Interviewer: The target is the antitoxin HicB from an Actinomycetes bacterium: MKRRVWEATARQVGKFWYIQIEGVRGSTQGRSVKEIDVMVRDYISIMTETAPDSFDVNMQLLLPDDVAATLKRAGELRDIADTARKEAAAESRRAAKALRASGLTVRDIGAALGVSFQRAHQLVRG

The starting nanobody, numbered sequentially along its chain, is: QVQLVESGGGSVQAGGSLRLSCAASGQTSSLLMMGWFRQAPGKEREGVAALFLPRGRAYYADSVKGRFTVSLDNAKNTVYLQMNSLKPEDTALYYCAASEVFFRWDSTSEIFNYWGQGTQVTVSA

Designer: Every structure and every effect on binding here comes from computation rather than measurement.

Interviewer: The first trial is F102->Y in the binder's CDR3. F102 pairs its backbone with target S27 and lies against T28, Y43 and I46. Good or bad for binding?

Designer: Good, by the prediction, so it enters the parent sequence. Tyrosine keeps those contacts, reaches target M39 and hydrogen-bonds to D42. The added hydroxyl probably gives that acid a partner without sacrificing the ring's packing.

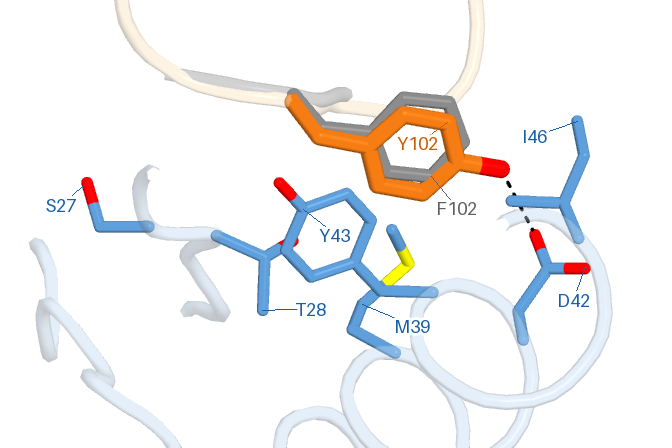
F102->Y, with the old side chain gray, the new one orange, and target residues including D42 and Y43 blue. These views use one predicted model apiece and draw its polar contacts as dashes; some don't hold up in repeat predictions, and the text doesn't count them.

Interviewer: In CDR1, L32 rests on target G26 and Y43. Does the L32->V variant gain or lose affinity compared with the parent sequence?

Designer: It loses predicted affinity, so leucine stays. Valine only grazes target R25, G26 and Y43. It seems too short to fill this space, and new backbone hydrogen bonds elsewhere don't compensate.

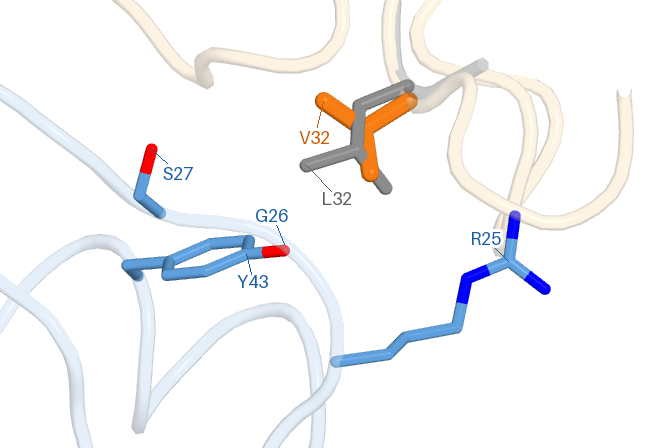
L32->V beside target R25, G26, S27 and Y43.

Interviewer: Take V101->S, Y102->H and T108->E together. V101 sits against target Y18, T28 and Q29, Y102 bonds to S27, T28 and D42, and T108 has no steady partner. Would these hurt how the binder sticks?

Designer: Yes, they're predicted to hurt, and none is kept. The binder can't be placed reliably, so contacts offer no explanation. Losing hydrophobic surface at 101 and 102 is one possibility.

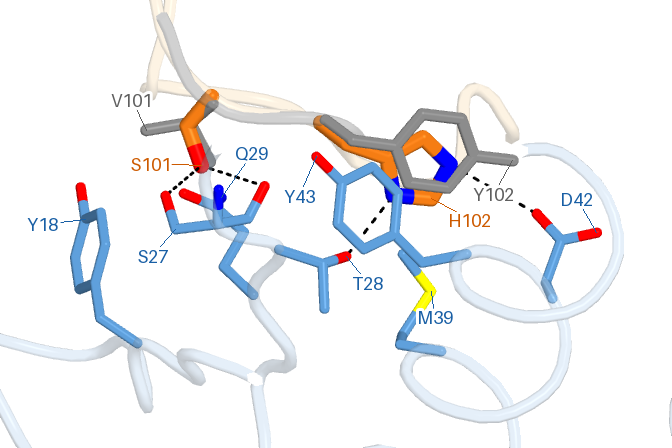
Y102->H and V101->S near target Y18, T28, Q29 and D42.

Interviewer: Does V101->A alone, trimming that valine against target Y18, T28 and Q29, help or hurt?

Designer: It hurts in the model, so valine stays. Alanine still meets target T28 and Q29 but loses Y18, and binder S29 loses its hydrogen bond to target R25. Valine's two extra carbons probably supply useful packing.

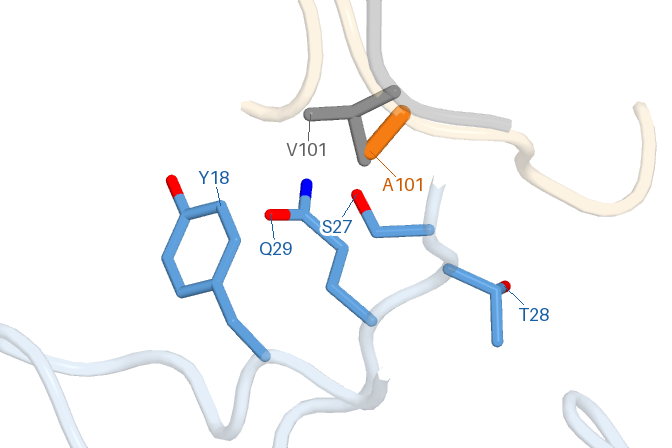
V101->A beside target Y18, T28 and Q29.

Interviewer: V101->I enlarges the valine on that same patch. If I drop it from the panel, do I miss a better binder?

Designer: No, it's expected to bind about the same, and the parent sequence stands. Isoleucine touches the same target residues, so the patch seems to accept an extra carbon without rewarding it.

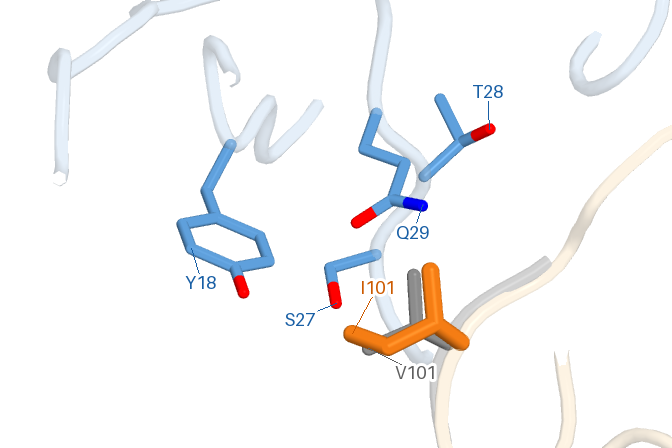
V101->I beside target Y18, T28 and Q29.

Interviewer: Next come L32->Y and, in CDR2, F52->L and R57->L. L32 touches target G26 and Y43, F52 covers Y43, I46 and M47, and R57 leans on I46. Good or bad for binding?

Designer: Very bad, as predicted, and they're discarded. No dependable binding arrangement emerges. Reshaping several side chains around one largely hydrophobic helix face may spoil the fit, but no single mutation can be blamed.

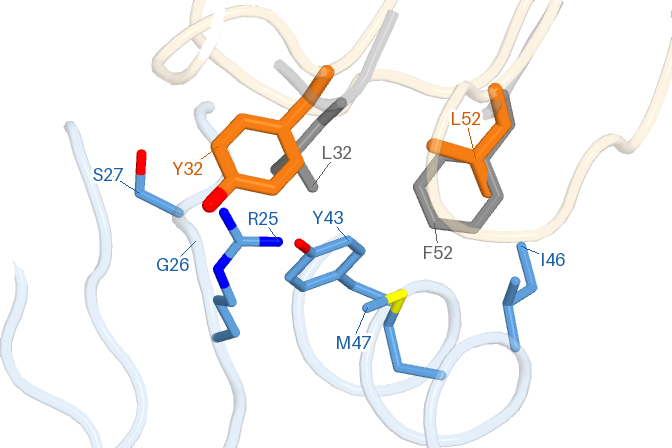
L32->Y and F52->L near target G26, Y43, I46 and M47.

Interviewer: Binder F103 only brushes target T28 and M39, and S109 has no stable contact. With F103->Y and S109->T, is affinity gained or lost?

Designer: Predicted affinity is gained, and both join the parent sequence. Y103 settles against target Q29, R31, E35 and M39, hydrogen-bonding to R31 and E35. Binder R104 switches its salt bridge from target D42 to E35, while binder D106 and T108 engage R31. T109 still has no partner, so the likelier contributor is tyrosine, whose hydroxyl can both donate and accept hydrogen bonds.

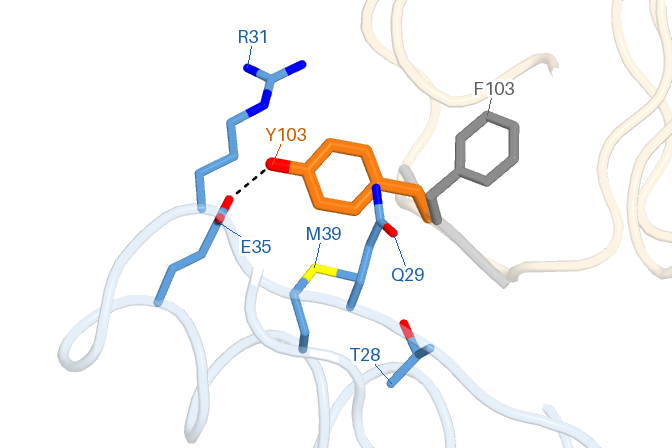
F103->Y among target Q29, R31, E35 and M39.

Interviewer: Would F52->W, R55->Q and R57->V hurt binding? F52 and R57 lie on the target helix around I46, and R55 hydrogen-bonds to the backbone of target M47.

Designer: Yes, they're predicted to hurt badly, so none carries forward. There is no trustworthy placement to interpret. Tryptophan may be too bulky, or the arginines may be missed.

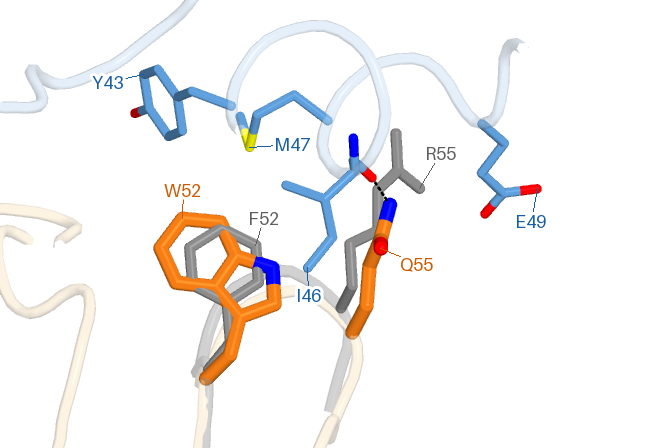
F52->W and R55->Q near target Y43, I46, M47 and E49.

Interviewer: Does pairing R55->K with V101->A help or hurt? The arginine holds target M47's backbone, and the valine meets target Y18, T28 and Q29.

Designer: It hurts computed binding greatly, and the parent sequence is unchanged. Lysine trades the backbone bond for contact with target I46 and M47 and a salt bridge to E49. Alanine keeps valine's neighbours, perhaps more loosely. These contacts don't explain so large a loss.

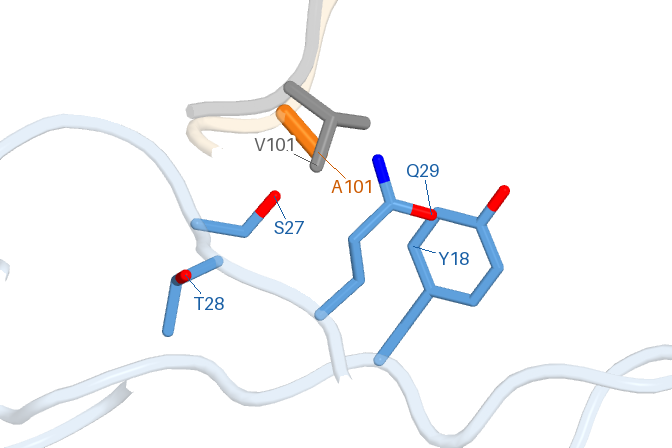
V101->A with target Y18, S27, T28 and Q29.

Interviewer: Consider L32->Q, T108->G and I111->N. L32 now just skims target R25 through S27 and Y43, T108 hydrogen-bonds to R31, and I111 rests on Q29. Would dropping this set mean missing a better binder?

Designer: Yes, keep it; it's predicted to bind better and becomes the parent sequence. Q32 hydrogen-bonds to target Y43, and N111 to Q29. Binder Y102 adds backbone pairing with target Q29, and Y103 reaches F16, although G108 and D106 no longer hold target R31. Matching polar groups with polar partners may help, but the credit can't be divided.

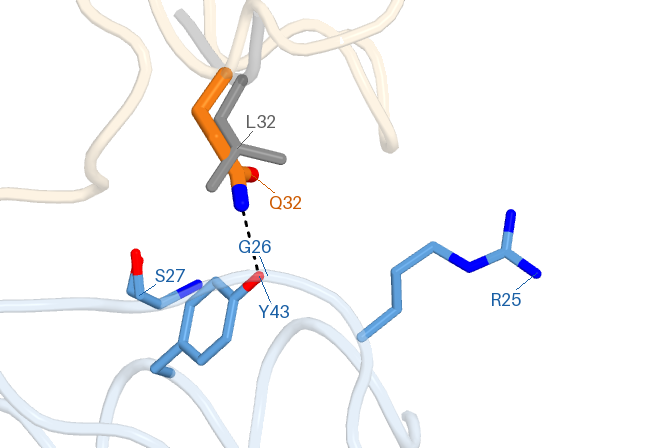
L32->Q beside target R25, G26, S27 and Y43.

Interviewer: Now R55->K alone. Here R55 bonds to the backbone of target I46 and M47 and forms a salt bridge with E49. Good or bad for binding?

Designer: Neither, in the prediction, so arginine stays. Lysine gives up the backbone bonds but lies against both residues and keeps the salt bridge. A long, positive side chain seems sufficient.

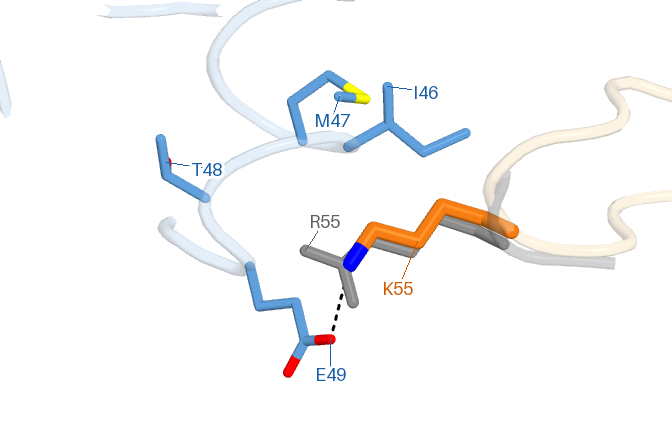
R55->K beside target I46, M47 and E49.

Interviewer: Combine R55->K with R104->P, where R104 pairs with target E35 and touches M39. Does that variant gain or lose affinity?

Designer: It loses a great deal of modelled affinity and is set aside. Lysine behaves as before, which points to proline. P104 still touches target M39 but has no charge for E35, and binder Y102 loses its backbone pairing with target Q29. Proline's rigid ring may also distort the loop.

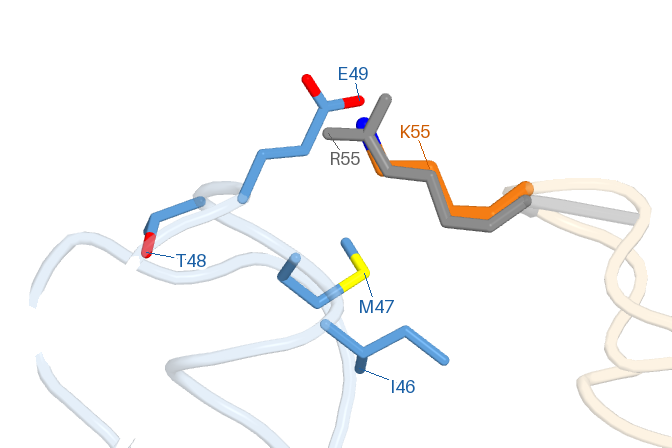
R55->K with target I46, M47, T48 and E49.

Interviewer: Binder P54 makes only glancing contact with target M47. Would P54->I hurt how the binder sticks?

Designer: Yes, it's predicted to hurt severely, so proline remains. Isoleucine reaches target R25 and M47, yet binder Y102 loses its pairing with target Q29, and Y103 leaves F16. Proline may hold CDR2 in a shape that seats the whole binder, which extra local contact cannot replace.

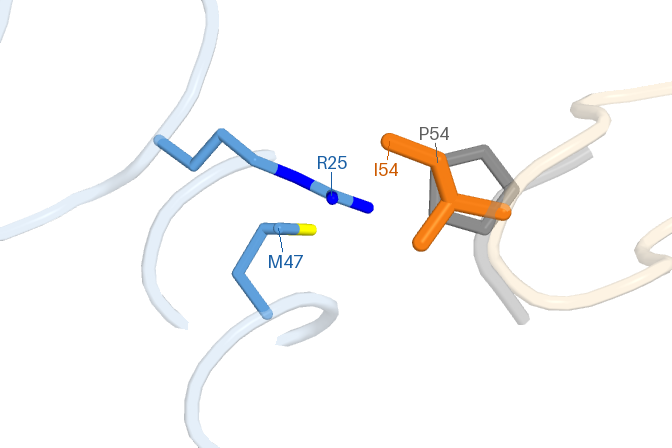
P54->I beside target R25 and M47.

Interviewer: Do V101->A, G108->D and N111->I together help or hurt? V101 lies on target Y18, T28 and Q29, G108 has no steady contact, and N111 bonds to Q29.

Designer: They hurt predicted binding and aren't adopted. D108 forms a salt bridge with target R31, I111 meets F16 and Q29, and A101 keeps valine's neighbours. Several hydrogen bonds appear too, so the contacts explain the decline poorly, though binder Y103 does lose target F16.

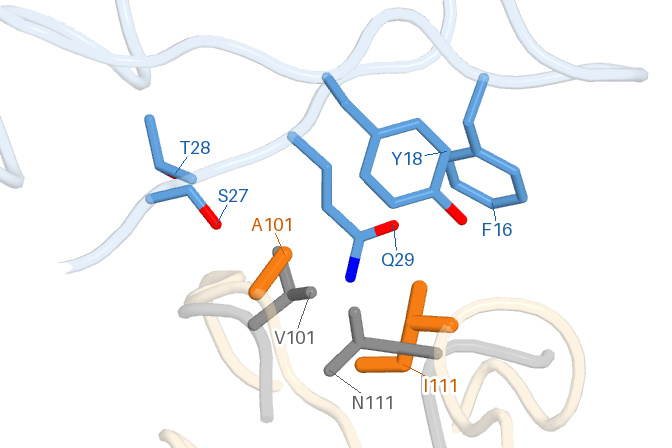
V101->A and N111->I near target F16, Y18, T28 and Q29.

Interviewer: Take just V101->A and G108->D, from those same starting contacts. Would I miss a better binder by dropping the pair?

Designer: No, drop it; predicted binding declines steeply. D108 again pairs with target R31, but binder E110 loses its own bridge to R31, so the acids may compete. The milder loss with N111->I included suggests that isoleucine helps in this background.

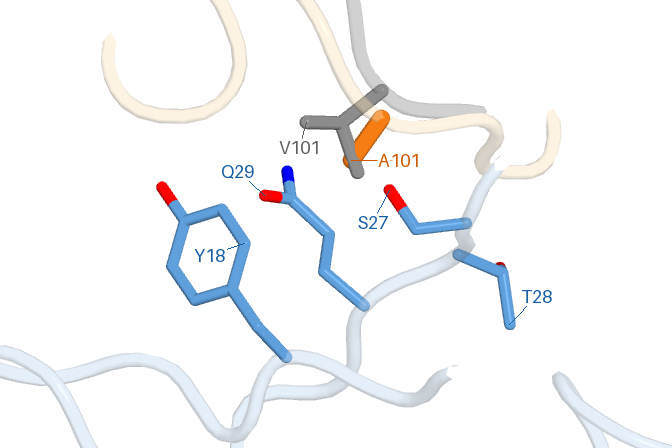
V101->A near target Y18, S27, T28 and Q29.

Interviewer: And V101->A by itself in this parent sequence, with valine still on target Y18, T28 and Q29: good or bad?

Designer: Very bad for computed binding, so valine is retained. Alanine touches the same residues, while binder Y103 loses target F16. This mutation alone could account for the previous loss. Every variant with a smaller residue at 101 fares worse, which suggests that filling the space matters more than merely reaching its edges.

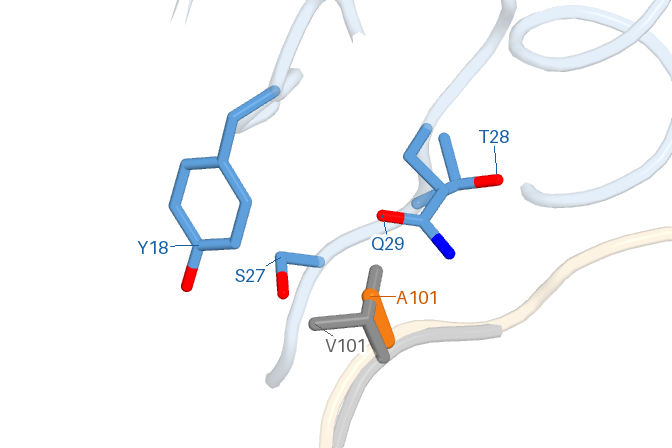
V101->A against target Y18, T28 and Q29.

Interviewer: Which design comes out best overall?

Designer: The one carrying L32->Q, F102->Y, F103->Y, T108->G, S109->T and I111->N. It's predicted to bind far better than the starting nanobody, with moderate confidence in the modelled interface. Its sequence is: QVQLVESGGGSVQAGGSLRLSCAASGQTSSLQMMGWFRQAPGKEREGVAALFLPRGRAYYADSVKGRFTVSLDNAKNTVYLQMNSLKPEDTALYYCAASEVYYRWDSGTENFNYWGQGTQVTVSA

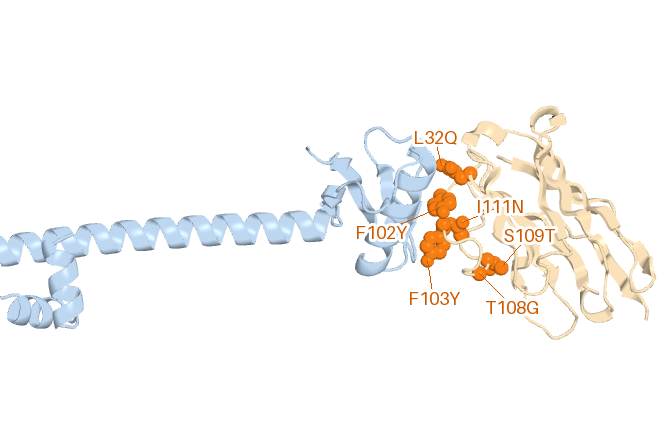
The final complex, with the target pale blue, the binder pale orange, and side chains that differ from the start as orange spheres.

Interviewer: So what does this target want from a binder?

Designer: The predictions favor a CDR3 that pairs its backbone with target S27 and Q29. Along that loop, they favor valine or isoleucine at 101 against target Y18, tyrosines at 102 and 103 bonding to target D42 and E35, and arginine at 104 beside E35. Binder E110 adds a negative charge opposite target K15 and R31.

In CDR2, the favored arrangement keeps F52 and R57 on the target helix around I46, though neither is varied alone, with proline at 54 and arginine or lysine at 55 facing target E49. Binder Q32 and N111 offer hydrogen bonds to target Y43 and Q29, but their benefit is seen only as part of a group.

The predictions argue against shrinking binder position 101, or placing valine at 32, isoleucine at 54 or proline at 104. They also disfavor replacing several helix-facing residues at once.